Designing a minibinder against a Prevotella anti-sigma factor antagonist

The target is an anti-sigma factor antagonist from an unclassified Prevotella, possibly a single domain of it.

Target sequence: MDFEVYQIGEQLDSFNSQEVQDGIKAIMDKGSNVVIDMTACDYISSTGLRVLLYSKKVTAAKGLNLYLVGVRDKVKDVMEVTGFNTFFESFSTMEECMEKVKE

Starting binder sequence: SPNKKEKERLYKRLEELSQRFREILASGKSDDRKLKFEGADIFAEFMESGEPDDMPVERLRRLVNEFENVVSRLEQ

Backbone model:
């Protein structure tokens, strides 16, 4: 089963959340697994967290996988403090993610 | 503003429920993934409120009622 990468810019917040949600939806609509690349992302708002949670919920309902790559620093802290990290399979690097997906 | 004391009490209750919810997630308690997603969405909506008075009291009452139900069910 194929996957596609969606890259998050410097922030995921209320300003860009709809664009991100639409981009991820387009991947899911093709029937592809989703890799969300957060290596450039150093800020996430609660609106951004809801986009990730919604994306995970929809991919699970469709039998698709969703992976996070490069969650770090403040974003990692927020996800761990909230416990939202428990919803996601996460990899430090794209290379590690690609090895998992190939299995 | 009107309802200030009630809003403060409701916010405090949401914080307490949020702590219990985080403990459920950290421990891996419950296999009910759908209910866990529902709880996470309520928690995220609470996090979106900036100031205690930013939300109508009716919305706060709804969030508390829903979160109480979700957390209690996950703890069973």

All structures and binding outcomes here are computed predictions, and none has been measured.

What happens when Phe37, in the binder's second helix, changes to Ile? The variant is far less likely to bind, by the model. Phe37 lies against the target's Lys56, Lys57 and Phe87, while the Ile variant cannot be placed reliably. A flat ring probably covers the lysines' carbon chains and the neighbouring aromatic better than a shorter, branched group. The starting binder remains the working design.

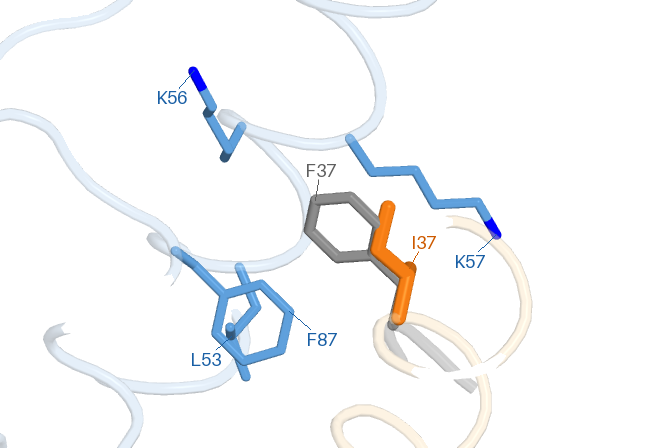
Phe37 to Ile, overlaid on the earlier pose near Lys56, Lys57 and Phe87, with the old side chain gray, the new one orange and target residues blue. In every panel, a dashed line is a polar contact in that particular model; the text counts only contacts that most of the models share.

How does Asp41 to Glu, on the same helix, compare? Predicted affinity is about the same. Asp41 forms a salt bridge with the target's Arg50, and the longer Glu pairs with Lys57 instead, while binder Met47 gains contact with target Phe84. Trading one positive partner for another seems an even exchange, and Asp stays.

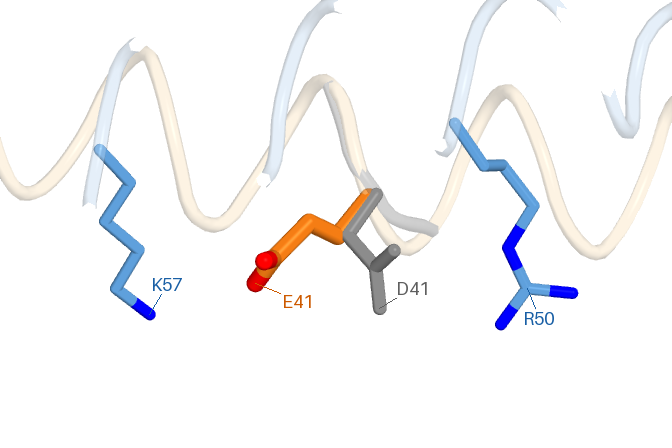
Asp41 to Glu, with the target's Arg50 and Lys57.

What about Leu25 to Phe, in the binder's first helix? The predicted effect is strongly negative. Leu25 rests against Gly83 and Phe87 in the target's loops, and with Phe the model finds no dependable arrangement. Glycine lets a partner come close to the backbone, perhaps too close for a rigid ring.

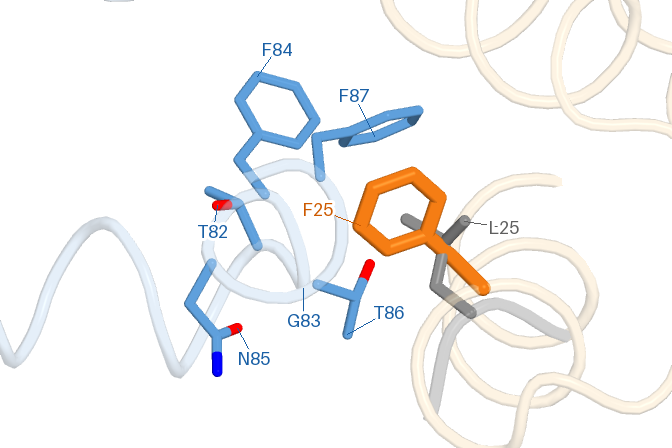
Leu25 to Phe, overlaid on the earlier pose beside target residues Thr82 through Phe87.

How does Phe43 to His, in the second helix, fare? It is inferior by the score. Phe43 touches the target's Thr82 and Phe84, but His keeps only Thr82. Binder Arg22 gains a hydrogen bond to the target's Val81 backbone and binder Phe37 reaches Leu53, yet these apparently cannot make up for a smaller, more polar ring.

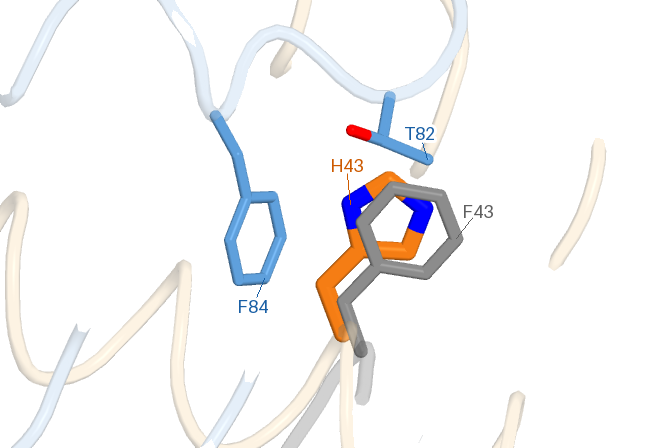
Phe43 to His, with the target's Thr82 and Phe84.

What does Ala44 to Val, one residue along, do? Predicted affinity increases. Both side chains meet the target's Arg50 and Phe84, and Val's extra methyl groups plausibly fill that space more completely. Binder Asp41 also switches its salt bridge from Arg50 to Lys57. Val44 joins the working design.

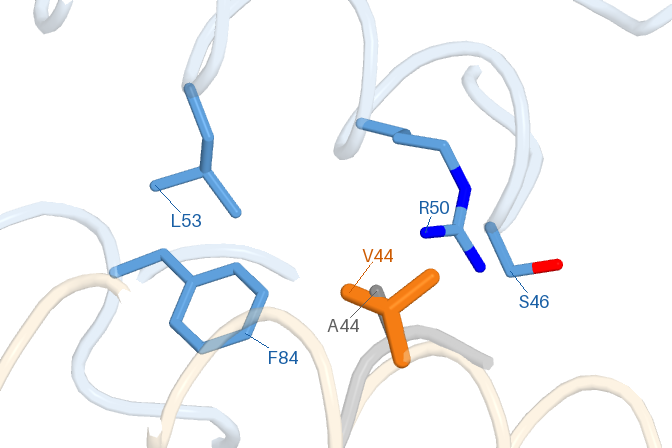
Ala44 to Val, with the target's Ser46, Arg50, Leu53 and Phe84.

With Val44 in place, what comes of Phe43 to His? This time the variant is far less likely to bind, by the model. Phe's contacts with the target's Thr82 and Phe84 give way to an uncertain placement of the binder. Both His trials suggest that this spot needs a nonpolar ring.

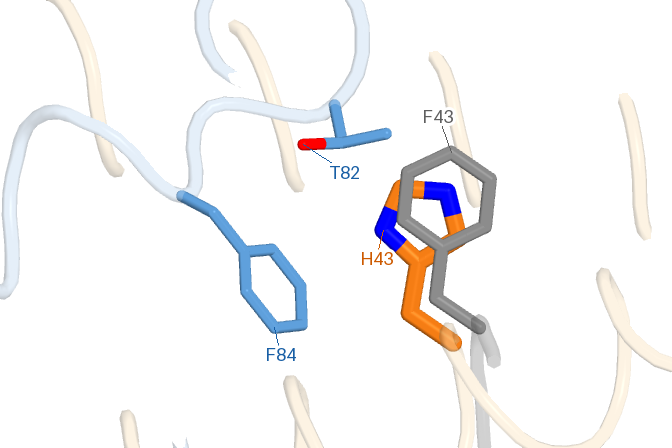
Phe43 to His in the Val44 design, with the target's Thr82 and Phe84.

Where does Ala40 to Met, in the second helix, lead? Predicted affinity decreases sharply. Met touches the target's Leu53, Phe84 and Phe87, just as Ala does, and binder Phe37 gains Leu53. However, binder Phe43 and Val44 both lose Phe84. The long side chain probably acts as a wedge, holding its neighbours off the target.

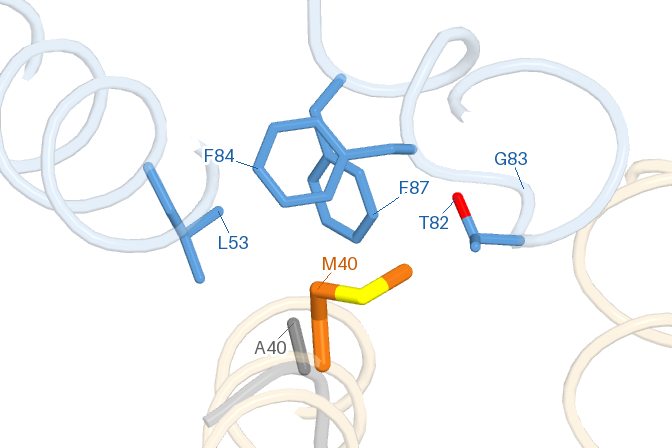
Ala40 to Met, with the target's Leu53, Phe84 and Phe87.

What follows from Arg22 to Met, in the first helix? The result is much inferior by the score. In the working design, Arg22 lies along the target's Thr82 and hydrogen bonds to the backbone of Val81, whereas the Met variant has no trustworthy placement. Met offers a long carbon chain but cannot donate that bond, which may be the decisive loss.

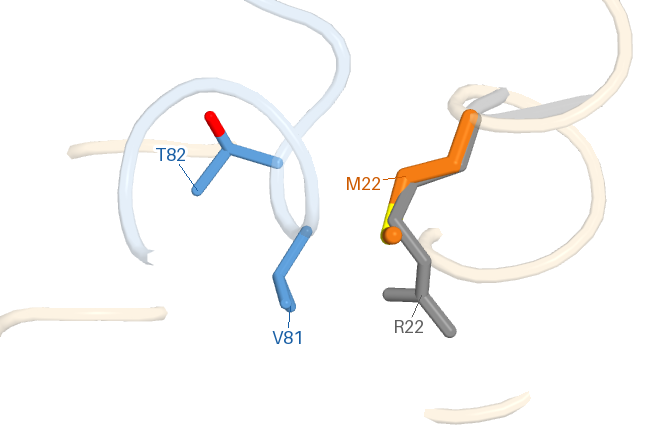
Arg22 to Met, overlaid on the earlier pose near the target's Val81 and Thr82.

And Met47 to Glu, farther along the second helix? The predicted effect is heavily negative. Met47 sits against the target's Ser46 and Thr82, while Glu only grazes Ser46, although binder Phe37 picks up Leu53. A carboxylate likely prefers water to this uncharged patch.

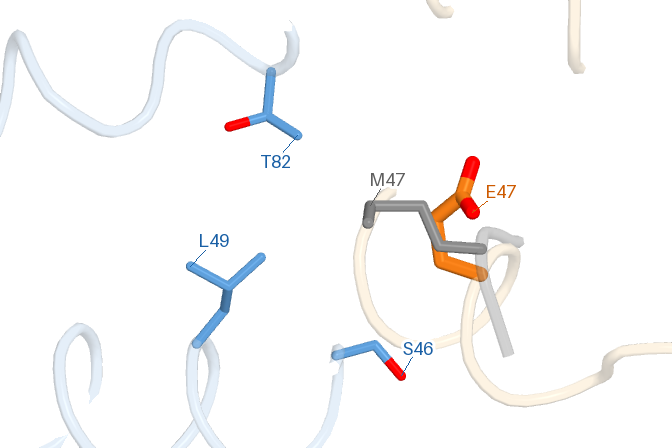
Met47 to Glu, with the target's Ser46, Leu49 and Thr82.

What is the effect of Phe37 to Tyr? By the model, this variant is less likely to bind. Tyr keeps the contacts with the target's Lys56, Lys57 and Phe87, but binder Met47 loses Ser46. The retained ring may explain why the penalty is milder than for Ile, while the added hydroxyl may shift the helix a little.

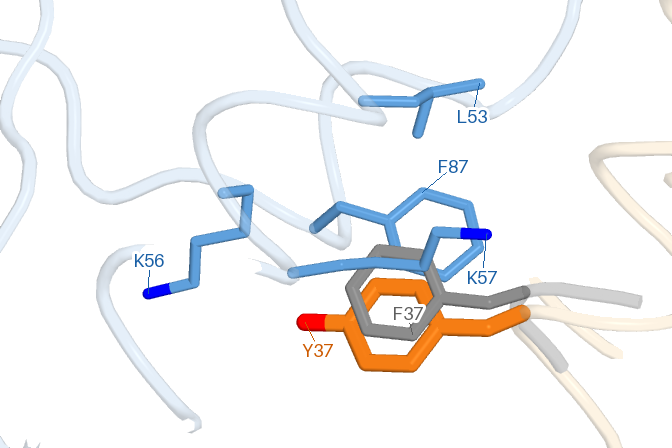
Phe37 to Tyr, with the target's Leu53, Lys56, Lys57 and Phe87.

How does the neighbouring change, Lys36 to Asn, turn out? Predicted affinity decreases greatly. Lys36 leans on the target's Phe87, and with Asn the binder's position becomes unreliable. Lysine's long chain can cover an aromatic ring, something the short, polar Asn probably cannot do.

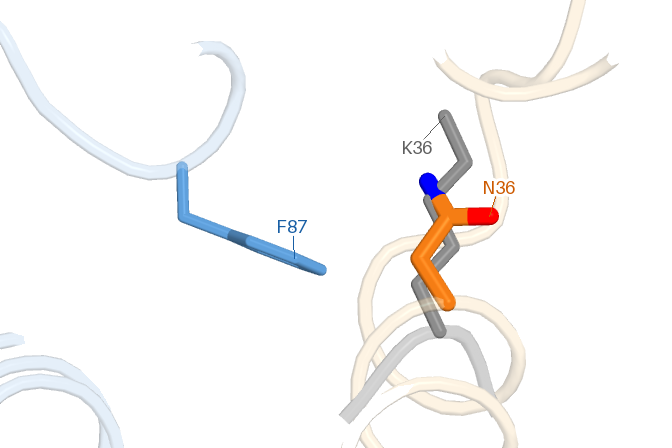
Lys36 to Asn, with the target's Phe87.

What happens with Glu45 to Gln, also in the second helix? It is far inferior by the score. Either residue only brushes the target's Arg50, and binder Asp41 moves its salt bridge from Lys57 back to Arg50. Losing a negative charge near this basic surface may matter, but the contacts do not explain so large a drop.

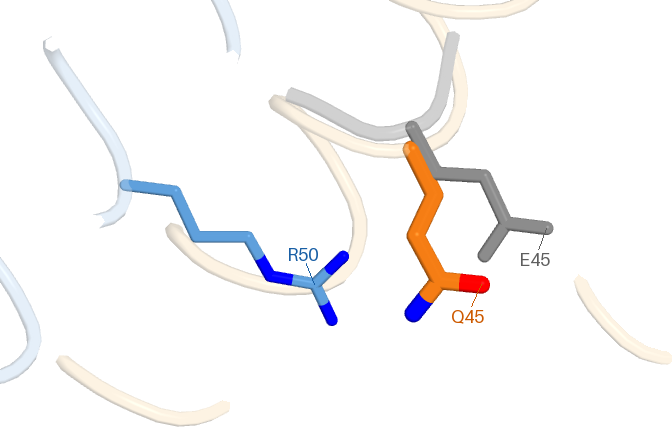
Glu45 to Gln, with the target's Arg50.

What does Phe21 to Trp bring to the first helix? The predicted effect is strongly negative. Phe21 has only a glancing contact with the target's Phe84, whereas Trp touches Phe87 and hydrogen bonds to the Thr82 backbone. Binder Leu25 gains Thr86, but binder Arg22 loses Thr82. The bulkier ring may disturb the helix's fit, so added contacts need not mean a better design.

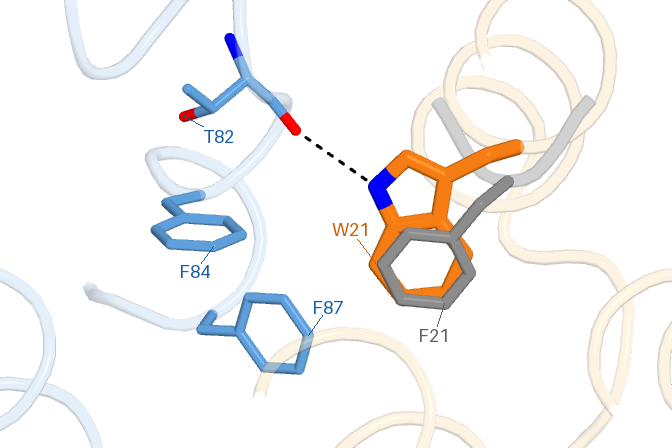
Phe21 to Trp, with the target's Thr82, Phe84 and Phe87.

How about Glu48 to Ala, in the second helix? Predicted affinity decreases steeply. Glu48 contacts the target's Ser46 and forms a salt bridge with Arg50, while Ala just skims Ser46. Binder Phe37 gains Leu53, but the missing charge pair probably counts for more.

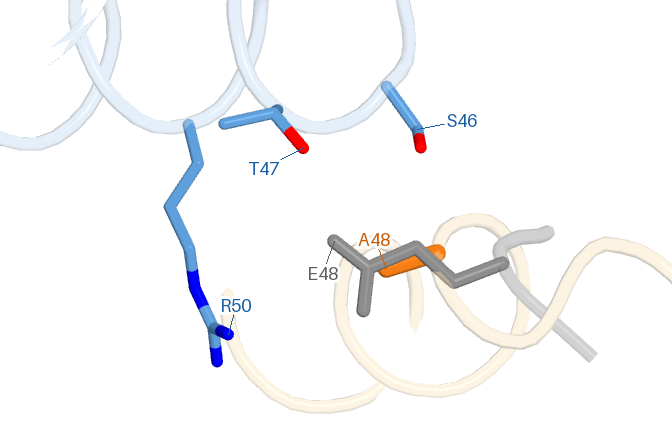
Glu48 to Ala, with the target's Ser46, Thr47 and Arg50.

What comes of Phe37 to Ala? The model rates this variant much less likely to bind and cannot settle on its placement. A lone methyl group presumably leaves a gap where the ring covers the target's Lys56, Lys57 and Phe87.

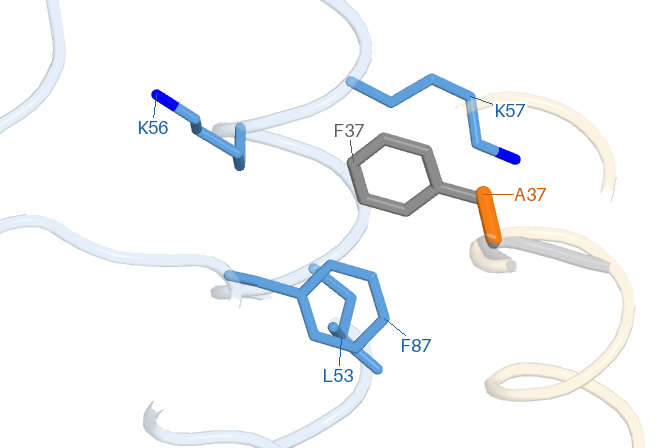
Phe37 to Ala, overlaid on the earlier pose near the target's Leu53, Lys56, Lys57 and Phe87.

And Phe37 to Gln? It too is far inferior by the score, again with an uncertain binding position. Gln has more reach than Ala, but its polar amide seems a poor substitute for a broad nonpolar face against those same target residues.

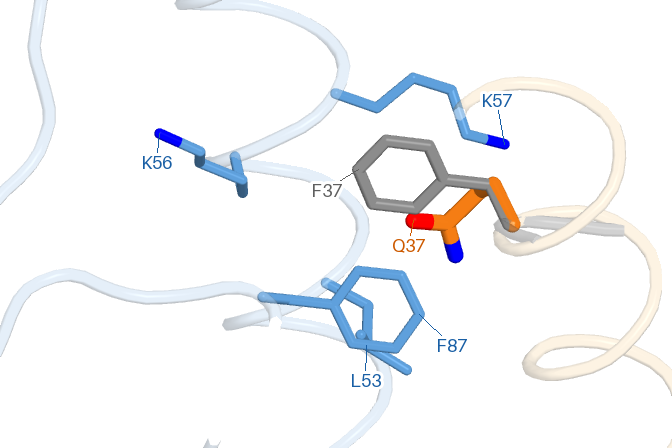
Phe37 to Gln, overlaid on the earlier pose near the target's Leu53, Lys56, Lys57 and Phe87.

What does Ala26 to Val do in the first helix? The predicted effect is strongly positive. Ala26 lightly touches the target's Thr86, and Val lightly touches Gly83 as well. Binder Arg22 gains a hydrogen bond to the target's Glu80 backbone, while binder Met47 loses Ser46. Val may seat the helix better, though its own faint contacts hardly account for the size of the gain. It is carried into the working design.

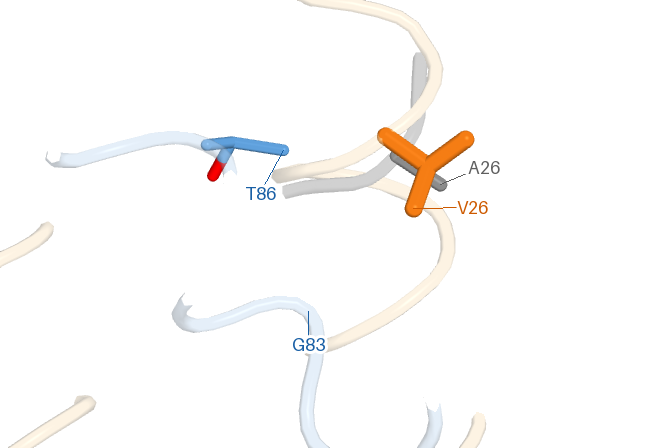
Ala26 to Val, with the target's Gly83 and Thr86.

With both valines present, how does Asp41 to Glu fare? Predicted affinity is essentially unchanged. Asp41 now makes only marginal contact with the target's Arg50 and Lys57, and Glu forms a salt bridge with Lys57. An exposed charge pair may add little because water competes for both partners. Asp is retained.

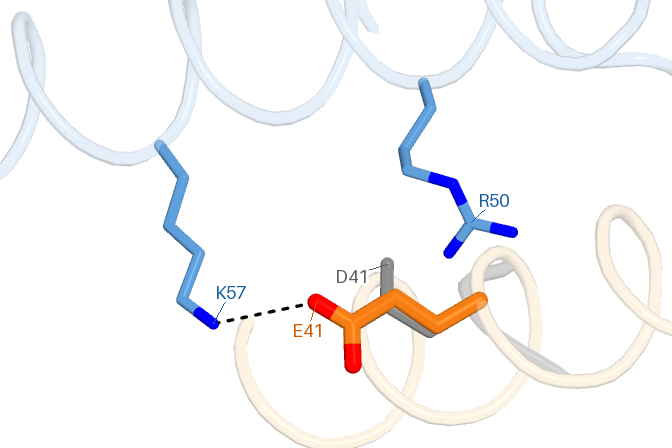
Asp41 to Glu in the design with both valines, with the target's Arg50 and Lys57.

What does Phe37 to Ile do in this same design? Binding is far less likely, by the model. Ile keeps the target's Lys57 and Phe87 but misses Lys56. Binder Leu25 loses Phe84, while binder Met47 regains Ser46. The smaller side chain again appears unable to span the site, so Phe stays.

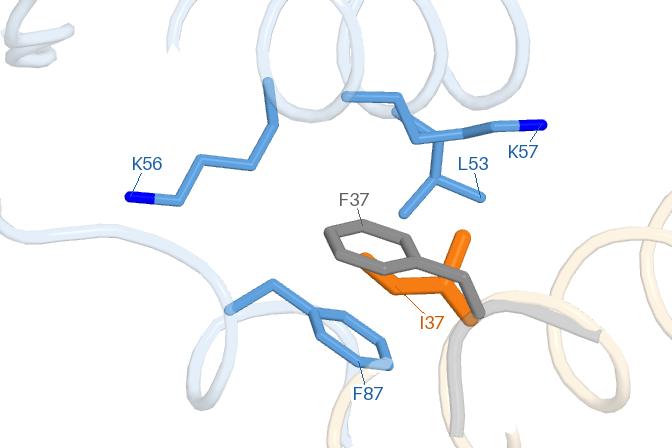
Phe37 to Ile in the design with both valines, with the target's Leu53, Lys56, Lys57 and Phe87.

The best design overall carries Ala44 to Val and Ala26 to Val. It is far superior to the starting binder by the score, and its interface is predicted with confidence.

Final binder sequence: SPNKKEKERLYKRLEELSQRFREILVSGKSDDRKLKFEGADIFVEFMESGEPDDMPVERLRRLVNEFENVVSRLEQ

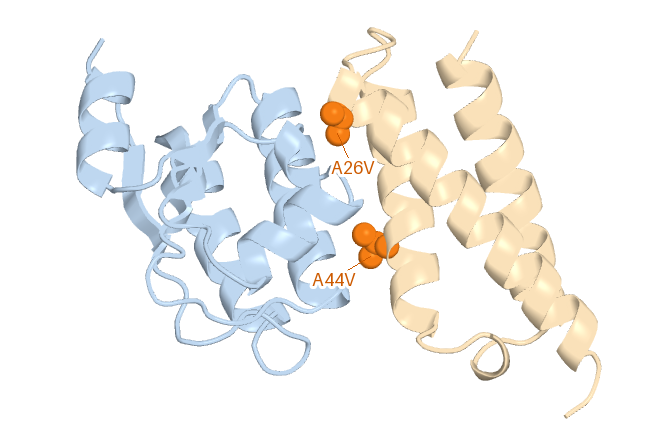
The final complex, with the target pale blue, the binder pale orange and the changed side chains, Val26 and Val44, as orange spheres.

The predictions favor a closely fitted nonpolar surface over the target's Thr82, Phe84 and Phe87. On the binder, that means Phe37 against Lys56, Lys57 and Phe87, Phe43 against Thr82 and Phe84, and Leu25 against Gly83, Phe84 and Phe87. A small Ala40 lets its neighbours come close, the long chain of Lys36 covers Phe87, and Met47 meets Leu49 and Thr82 in the final model. Modest growth from Ala to Val is favored at binder positions 26 and 44.

Around this core, the predictions favor binder Arg22, hydrogen bonded to the target's Glu80 and Val81 backbone, and binder Glu48, paired with the target's Arg50. Glu is also preferred to Gln at binder position 45, while Asp and Glu do about equally well at 41. They disfavor extra bulk at binder positions 21, 25 and 40, polar replacements at 43 and 47, a short side chain at 36, and every substitute tried for Phe37.